# Reviewing a nanobody designed against Fusobacterium FtsQ

The starting design was a 125-residue nanobody (VHH) modelled against the cell division protein FtsQ from Fusobacterium, or possibly one domain of it. All structures and effects described here came from computation, not experiment.

Target sequence: MIPSQFLNLDIFKIKKINIGENSKILNEELSAVAEKIYDKSIWQIDMKKLKQELSKDIRLESVEISHDKVGELNFKVEEKELLYYAQIGERIYLMDKKGEVFGYFNERDKMSLPLLVSKDGKNVSSLVEVLSNLQEYSFYDSISQIYEVDRNRIDIILIDGTKIFTNTSVDKKKYKVAMALYFEIIKNKKIAYMDLRFQDFIIRYVEDDNGR

Starting design: QVQLQESGGGLVQPGGSLRLSCAASGLTSRRFRMGWFRQAPGKEREFVAMIYWGIGRTDYADSVKGRFTISRDNGKNTVYLQMDSLKPEDTAVYYCAAEVAPPGYLDRLKSEYSWGQGTQVTVSS

Co-folded model of the target and the binder:
Amino acid sequence: MIPSQFLNLDIFKIKKINIGENSKILNEELSAVAEKIYDKSIWQIDMKKLKQELSKDIRLESVEISHDKVGELNFKVEEKELLYYAQIGERIYLMDKKGEVFGYFNERDKMSLPLLVSKDGKNVSSLVEVLSNLQEYSFYDSISQIYEVDRNRIDIILIDGTKIFTNTSVDKKKYKVAMALYFEIIKNKKIAYMDLRFQDFIIRYVEDDNGR
Amino acid sequence: QVQLQESGGGLVQPGGSLRLSCAASGLTSRRFRMGWFRQAPGKEREFVAMIYWGIGRTDYADSVKGRFTISRDNGKNTVYLQMDSLKPEDTAVYYCAAEVAPPGYLDRLKSEYSWGQGTQVTVSS
Repeated sequence: MIPSQFLNLDIFKIKKINIGENSKILNEELSAVAEKIYDKSIWQIDMKKLKQELSKDIRLESVEISHDKVGELNFKVEEKELLYYAQIGERIYLMDKKGEVFGYFNERDKMSLPLLVSKDGKNVSSLVEVLSNLQEYSFYDSISQIYEVDRNRIDIILIDGTKIFTNTSVDKKKYKVAMALYFEIIKNKKIAYMDLRFQDFIIRYVEDDNGR
Repeated sequence: QVQLQESGGGLVQPGGSLRLSCAASGLTSRRFRMGWFRQAPGKEREFVAMIYWGIGRTDYADSVKGRFTISRDNGKNTVYLQMDSLKPEDTAVYYCAAEVAPPGYLDRLKSEYSWGQGTQVTVSS
């Protein structure tokens, strides 16, 4: 029914490409892509392939391409959110909430973030799973480090020096109770550690020799 | 860079009260602690009170417990030191201080305290 020259009509050509507010470097890269497809017929563009190529950028959480109006494309991209630093071996990486590494640490741009420490990276998913039990509360702002001591012990170090001993078997409800206990206790006492690994909570207090 | 502006110092009689304020700018994280140190003439700077911003925990020097109260206004990145039952021994220059928690508290990434210019508190009969 429709000849191929009909598909090249000016009405089908892309005349406007909307790029959202993103980082400067990402917007420059998206603008370069836009230049390559400008004035081309929408029928000439493989949108699935374009989305796949854009999605290869490890900085991106998601990519959506839509055309709500004839001749207009909308690029909607979501950048990964830097939530953790991850020390894997001797190198420090940028990490999102899912445990995906997407960049390298830069001391000039350092931010105050929790540090996940792993010797070889094999236990990263376990550490992220434990952290996910804490992310929905202000407790995230309290986390300094997390690392595995052995198969049955993961240590969380808080910014006030409190240690939490846990493992992957501790359920989310126990973390909720632990956080409530922590905030109540720190009103009057300093905690050395809380051990969550057993049926009961084990709490050790810091002895205050100098009125601390 | 973190900038600290102090106010509220002055002269007061023993048993009186003062309220110090410190506003911070340049903080990009909720993972910081902020508070007060003081320095009397001829003495080293000493800790007075601190608040961990994100969790609300407060720490006090023993010499001021029960008399001083540190508090915060999250909307303004401001801490207050309410000083009640003031004693001549509280006479000092009071410095606001802030420390952003370094990544994982790694020693090689540790930041130093940012300091205000200080405000004089004098308790004299």

Residues are numbered sequentially along each chain, not by an antibody scheme.

In CDR1, the binder's Arg30 formed a salt bridge with target Asp141, while Arg31 hydrogen bonded to the target backbone at Ser112, Leu113, Asp141 and Ile143. In CDR2, Tyr52 and Arg57 lay against target Asp160, and Ile55 against target Ser142 and Phe183. CDR3 spread across target Tyr85, Phe105, Lys110, Leu115 and Ile159, with backbone hydrogen bonds nearby.

Each trial mutated the best design so far, called the template, and was compared with it. Mutations always refer to the binder.

## 1. Arg31Lys

Incorporating Arg31Lys was predicted to reduce affinity. The CDR1 arginine had bonded to four target backbone positions and to the side chain of target Ser112, whereas the lysine variant could not be placed reliably. Lysine keeps the charge but lacks the broad guanidinium group, which was probably needed to reach so many partners at once. The starting design remained the template.

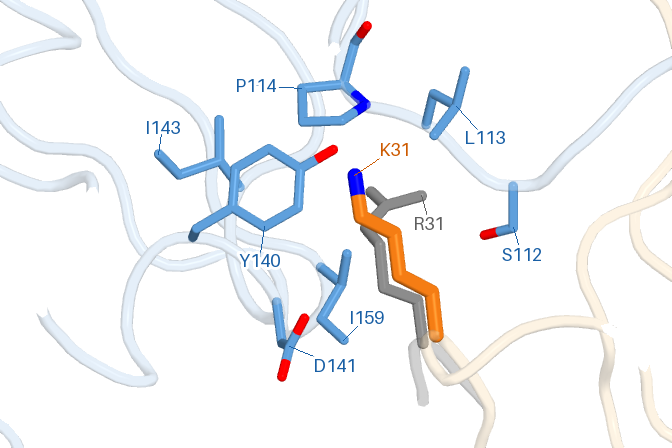
Arg31Lys laid onto the template's pose near target Ser112, Leu113, Asp141 and Ile143, with the old side chain gray, the new one orange and target residues blue. Throughout, dashed lines are the polar contacts of just the one model drawn; the discussion ignores those that don't recur across predictions.

## 2. Ile55Thr + Pro102Tyr

In simulations of the complex, the Ile55Thr + Pro102Tyr variant was predicted to bind more favorably than the template. In CDR2, Thr55 kept the isoleucine's contact with target Phe183 and exchanged Ser142 for Tyr182. In CDR3, Pro102 had made no consistent contact, but Tyr102 lay along the target loop at Lys110, Met111 and Ser112.

Binder Arg31 also reached target Ile159, while binder residues 104 to 106 lost contacts with target Gln145, Ile159 and Leu115. The tyrosine's added surface plausibly helped, but this trial could not separate the two mutations. Both were carried forward.

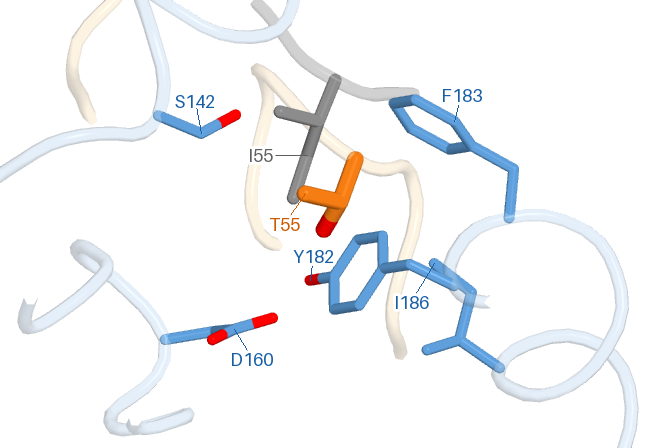
Ile55Thr beside target Ser142, Tyr182 and Phe183.

## 3. Tyr105Ile

Tyr105Ile likely made the nanobody a far looser binder than the template. This CDR3 tyrosine had only grazed target Ile92, yet the variant had no dependable binding pose. So faint a contact did not explain so large a loss, and the mutation was set aside.

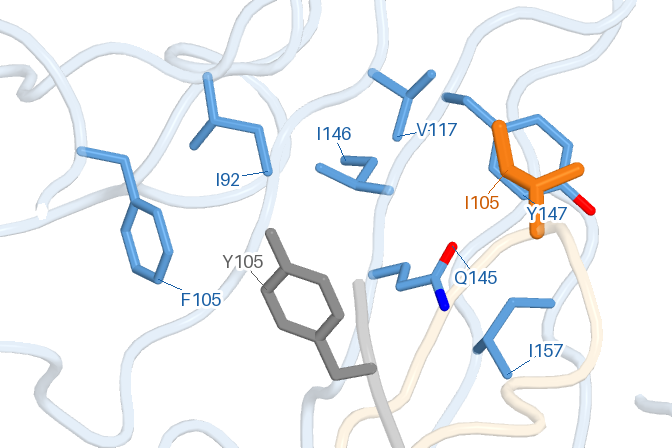
Tyr105Ile laid onto the template's pose near target Ile92, Phe105 and Gln145.

## 4. Arg31Lys

On the updated template, Arg31Lys presumably made the binder far inferior. Here the arginine had bonded to the target backbone at Ser112, Leu113 and Ile143 and rested against target Asp141 and Ile159. With lysine, the model again found no trustworthy placement, suggesting that positive charge alone could not replace those hydrogen bonds. Arg31 stayed.

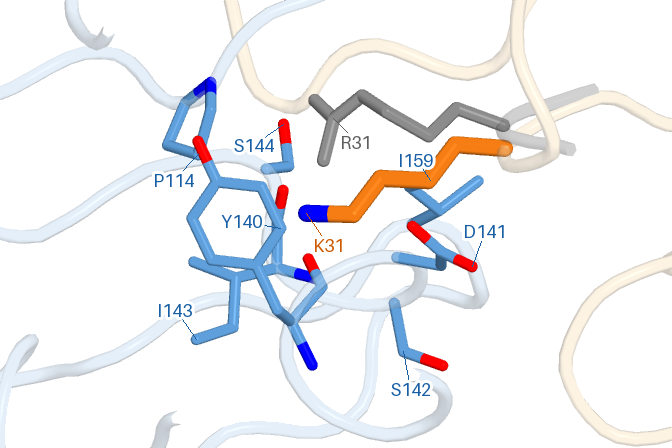
Arg31Lys laid onto the template's pose near target Asp141, Ile143 and Ile159.

## 5. Tyr52Lys

Introducing Tyr52Lys was predicted to reduce affinity sharply. The CDR2 tyrosine had covered target Ile159 and Asp160, and without it the complex could not be modelled with confidence. Lysine might in principle pair with the aspartate, but a flexible, charged chain was probably a poor substitute for a flat ring over the isoleucine. The template kept Tyr52.

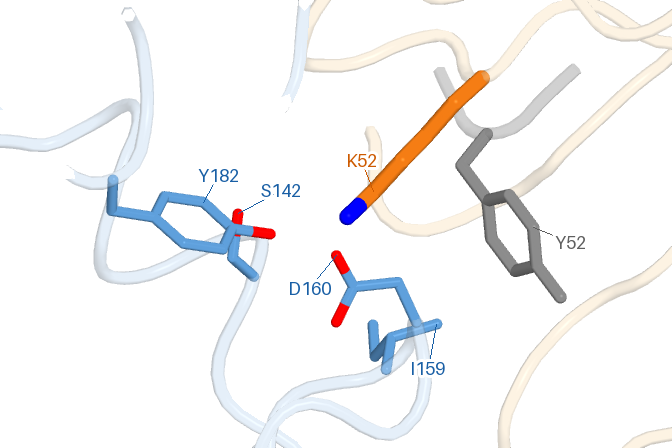
Tyr52Lys beside target Ile159 and Asp160.

## 6. Pro103Ala

The Pro103Ala variant was computed to bind about as favorably as the template. In CDR3, the proline had rested on target Tyr85, while the alanine touched target Leu115 instead. One small hydrophobic contact apparently replaced another, and the proline's rigidity seemed dispensable. With nothing gained, Pro103 was retained.

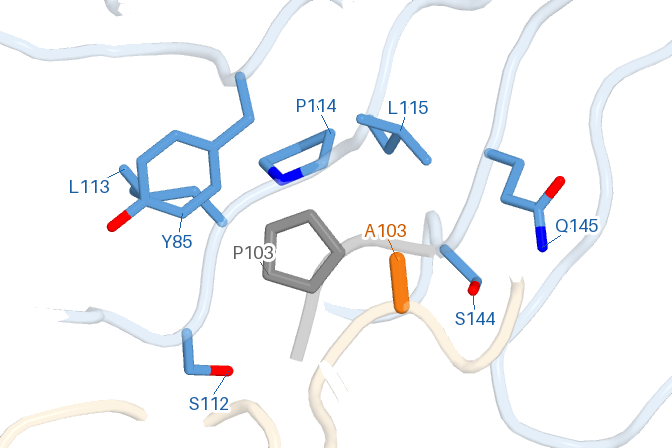
Pro103Ala with target Tyr85, Leu115 and Ser144.

## 7. Arg31Gly

Arg31Gly likely loosened binding greatly relative to the template. Glycine removed the entire side chain that had linked the target's Ser112 loop to its Asp141 and Ile143, and no reliable pose remained. Together with the lysine results, this pointed to Arg31 as an anchor, and it was kept.

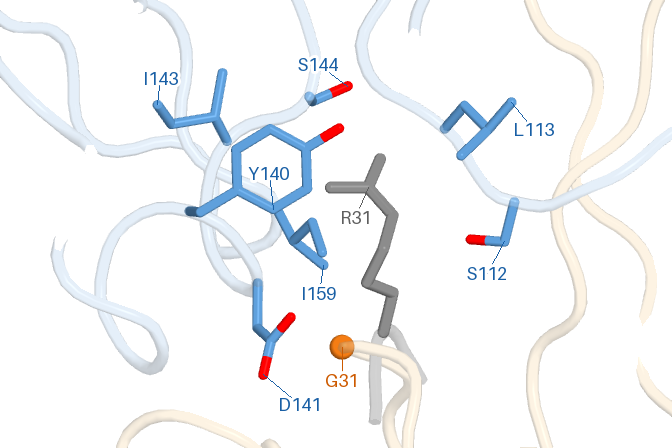
Arg31Gly laid onto the template's pose near target Ser112, Leu113, Asp141 and Ile143.

## 8. Ala101Ile

In terms of binding the target, Ala101Ile presumably made the design superior to the template. Like the alanine, this CDR3 isoleucine made a backbone hydrogen bond to target Ser112 and packed against target Ile159, but the pose shifted.

Binder Gly54 gained a backbone hydrogen bond to target Ser142, and binder Thr55 settled against target Ser142 and Asp160 while leaving Phe183. Binder Arg31 and Pro103 lost target Ile159 and Tyr85, respectively. The larger hydrophobic side chain may have fitted Ile159 better and reseated CDR2. The variant became the template.

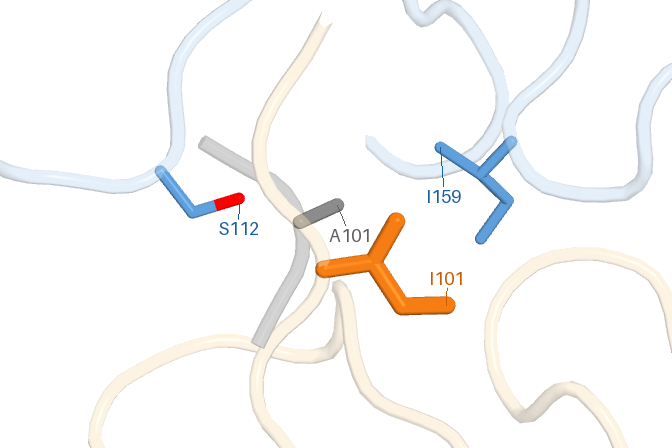
Ala101Ile beside target Ser112 and Ile159.

## 9. Gly104Pro

Incorporating Gly104Pro was predicted to leave affinity essentially unchanged. Both residues merely brushed target Ser144 and Gln145, although binder Thr55 lost its contact with target Ser142. This part of CDR3 apparently tolerated a stiffer backbone without profiting from it, so Gly104 stayed.

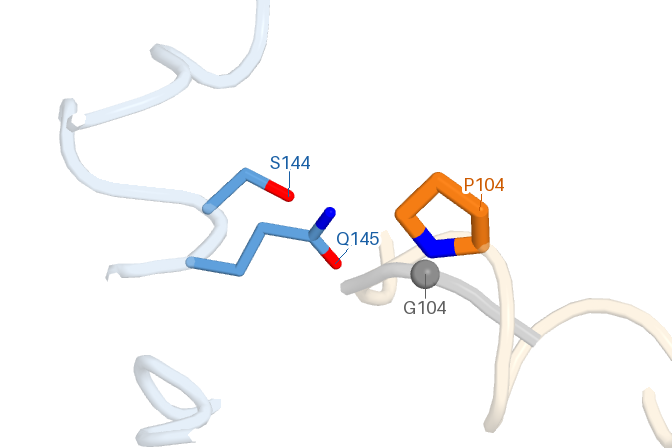
Gly104Pro beside target Ser144 and Gln145.

## 10. Tyr105Ile

In simulations of the complex, the Tyr105Ile variant was predicted to bind more favorably than the current template. The tyrosine had packed against target Ile92, whereas the isoleucine only skimmed target Gln87, Ile92 and Leu115. These lighter contacts offered no clear reason for the gain.

The same mutation had fared far worse in trial 3, and the two templates differed only by Ala101Ile. Its effect therefore seemed to depend on that neighbor and perhaps on the shifted pose. Ile105 was carried forward.

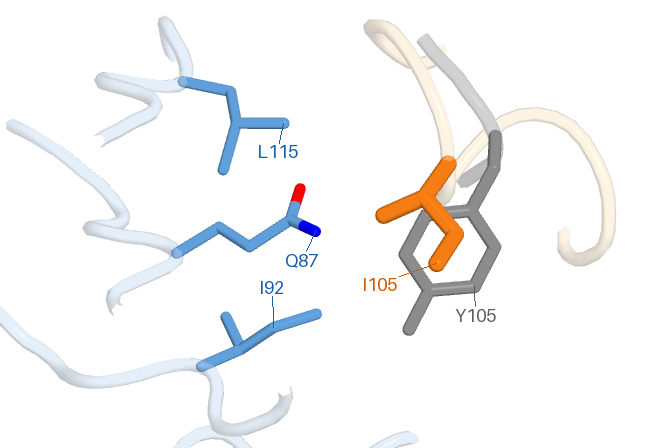
Tyr105Ile beside target Gln87, Ile92 and Leu115.

## 11. Gly56Val

Gly56Val likely made the binder neither tighter nor looser than the template. The CDR2 glycine had been in marginal contact with target Ile186, and the valine was equally peripheral at target Phe183, probably burying little of its surface. Binder Gly104 and Leu109 gained backbone hydrogen bonds to target Gln145 and Lys110, with no net benefit. The mutation was not kept.

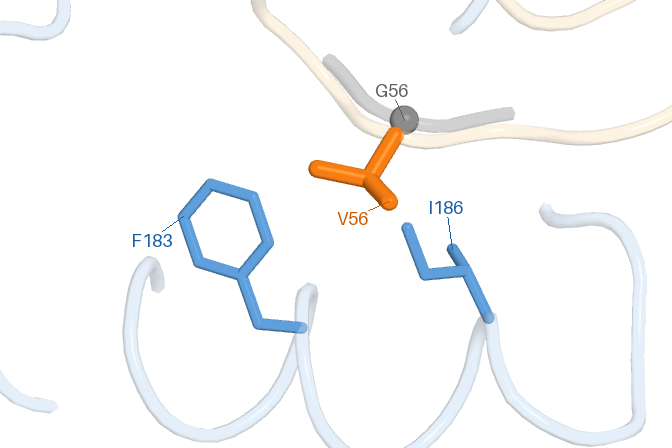
Gly56Val beside target Phe183 and Ile186.

## 12. Gly54Ala

Gly54Ala presumably made the binder superior to the template. This CDR2 position gave up its backbone hydrogen bond to target Ser142 and instead packed against Asp141 in the same target helix. Binder Leu109 also came to rest on target Lys110. The added methyl group may have filled a small gap or steadied the loop enough to outweigh the lost bond. Ala54 joined the template.

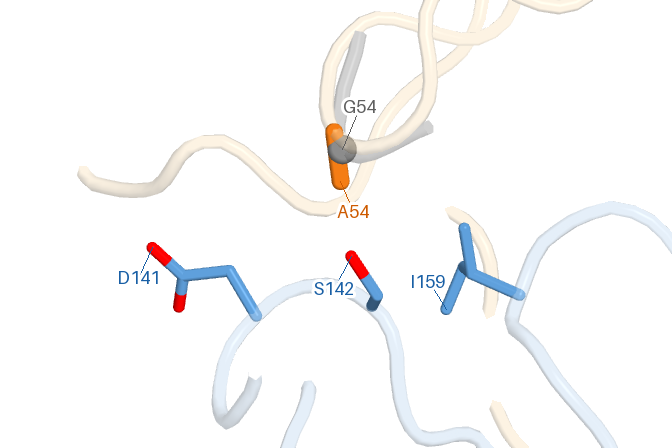
Gly54Ala beside target Asp141, Ser142 and Ile159.

## 13. Tyr52Arg

Incorporating Tyr52Arg was expected to lower affinity greatly. The tyrosine had still been lying across target Ile159 and Asp160, and arginine, like lysine before it, left the binder without a credible pose. The site thus appeared to value the ring's packing above a positive partner for the aspartate. Tyr52 remained.

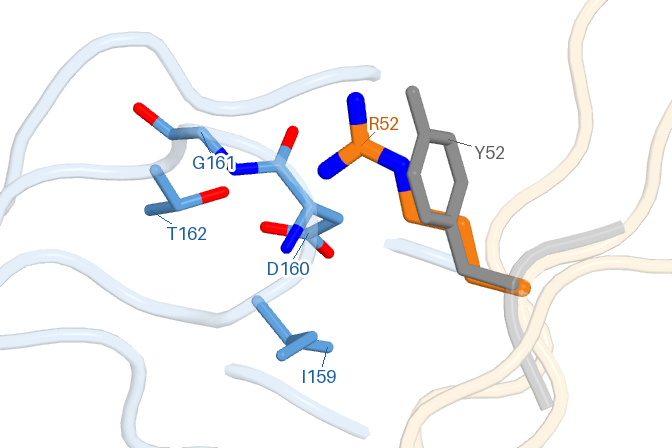
Tyr52Arg laid onto the template's pose near target Ile159, Asp160 and Thr162.

## 14. Thr58Tyr + Tyr102Thr

The Thr58Tyr + Tyr102Thr variant was computed to bind less favorably than the template. In CDR2, Tyr58 replaced a glancing contact with target Lys190 by a hydrogen bond to the backbone of target Lys187. In CDR3, Thr102 touched only target Ser112, where the tyrosine had also covered Lys110 and Met111.

Binder Leu106 gained a backbone hydrogen bond to target Lys110, but binder Leu109 came away from target Phe105 and Lys110. Reduced CDR3 packing would fit both this result and trial 2, though neither trial isolated position 102. Both mutations were dropped.

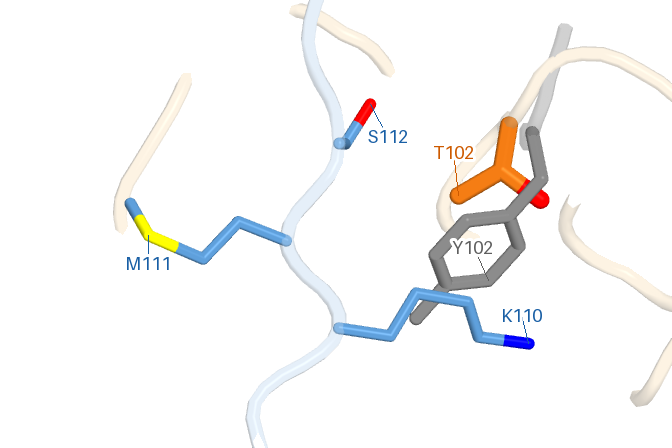
Tyr102Thr beside target Lys110, Met111 and Ser112.

## 15. Arg31Trp + Ile101Val

Arg31Trp + Ile101Val likely produced a much looser binder than the template. Arg31 had held four target backbone positions and Ile101 had contacted target Ser112 and Ile159, but the variant could not be positioned with any certainty. Tryptophan cannot reproduce arginine's array of hydrogen bond donors, which made it the likelier cause given the earlier losses at position 31. The smaller valine may also have contributed, and neither mutation was kept.

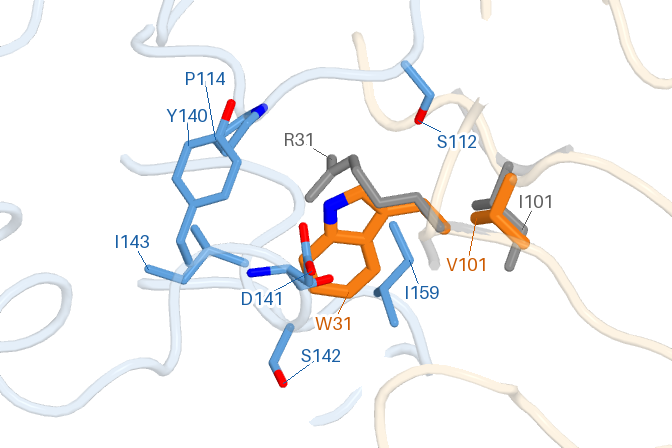
Arg31Trp + Ile101Val laid onto the template's pose near target Ser112, Asp141, Ile143 and Ile159.

## 16. Gly104Glu

For binding the target, Gly104Glu presumably left the design on par with the template. The glycine had lightly touched target Leu115, Ser144 and Gln145, and the glutamate found no lasting partner. Binder Leu106 gained a backbone hydrogen bond to target Lys110, while binder Pro103 lost target Ser144 and binder Leu109 lost target Phe105 and Glu107. As with proline, the side chain at position 104 seemed to matter little, and the template was unchanged.

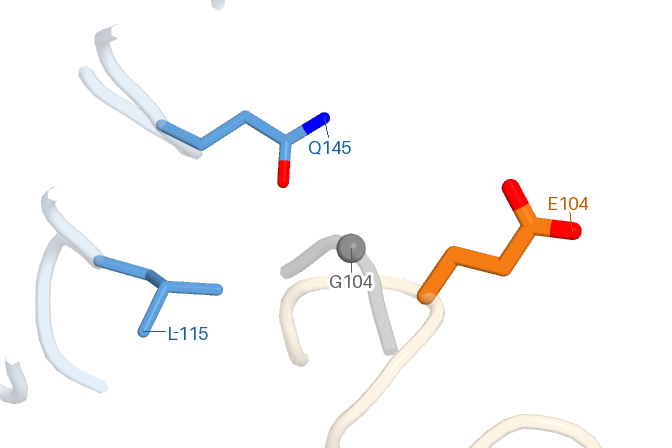
Gly104Glu near target Leu115 and Gln145.

## 17. Pro103Leu

Incorporating Pro103Leu was predicted to reduce affinity substantially. The proline had sat against target Leu115 and Ser144, whereas the leucine met target Tyr85 and the pose moved. Binder Glu112 gained a salt bridge with target Lys110, but binder Arg31 lost its hydrogen bond to the backbone of target Asp141. Binder Thr55 and Ile101 also left target Ser142 and Ile159, respectively. Since alanine had been tolerated earlier, leucine was probably too bulky for this space. Pro103 stayed.

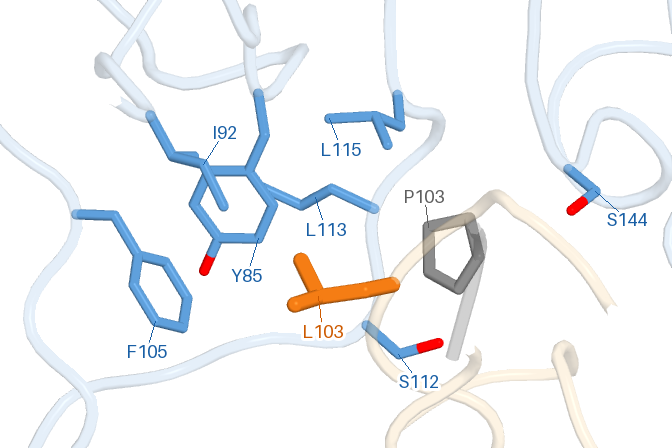
Pro103Leu with target Tyr85, Leu115 and Ser144.

## The final design

The best design overall came from trial 12 and carried Gly54Ala + Ile55Thr + Ala101Ile + Pro102Tyr + Tyr105Ile. It was predicted to bind far better than the starting design, and its interface was modelled with confidence.

Final design: QVQLQESGGGLVQPGGSLRLSCAASGLTSRRFRMGWFRQAPGKEREFVAMIYWATGRTDYADSVKGRFTISRDNGKNTVYLQMDSLKPEDTAVYYCAAEVIYPGILDRLKSEYSWGQGTQVTVSS

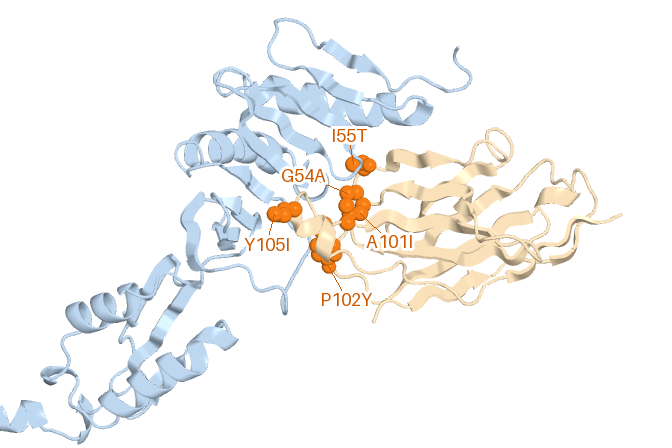
The final complex, with the target pale blue, the binder pale orange and side chains that differ from the start shown as orange spheres.

## What the predictions favored against FtsQ

The predictions favored, above all, arginine at binder position 31, bonding to the target backbone at Ser112, Leu113, Asp141 and Ile143. They also favored covering target Ile159 with the binder's aromatic Tyr52 and hydrophobic Ile101. Small side chains suited binder position 54, with alanine against target Asp141, and position 103, with proline or alanine near target Leu115.

Binder Tyr102 along target Lys110 to Ser112 and binder Thr55, hydrogen bonded to target Asp160, were favored as a pair. Isoleucine at binder position 105 helped only once Ile101 was present, while the mutations tried at 56 and 104 made little difference.

Other contacts in the final model went untested. Binder Leu106 and Leu109 packed around target Phe105, and binder Arg30, Asp59 and Lys65 formed salt bridges with target Asp141, Lys190 and Asp209, respectively. Like charges remained close at binder Arg57 and target Lys190, and at binder Asp62 and target Asp209.

The predictions argued against replacing binder Arg31, even with lysine, against exchanging the ring of Tyr52 for a positive charge, and against a side chain as bulky as leucine at binder position 103.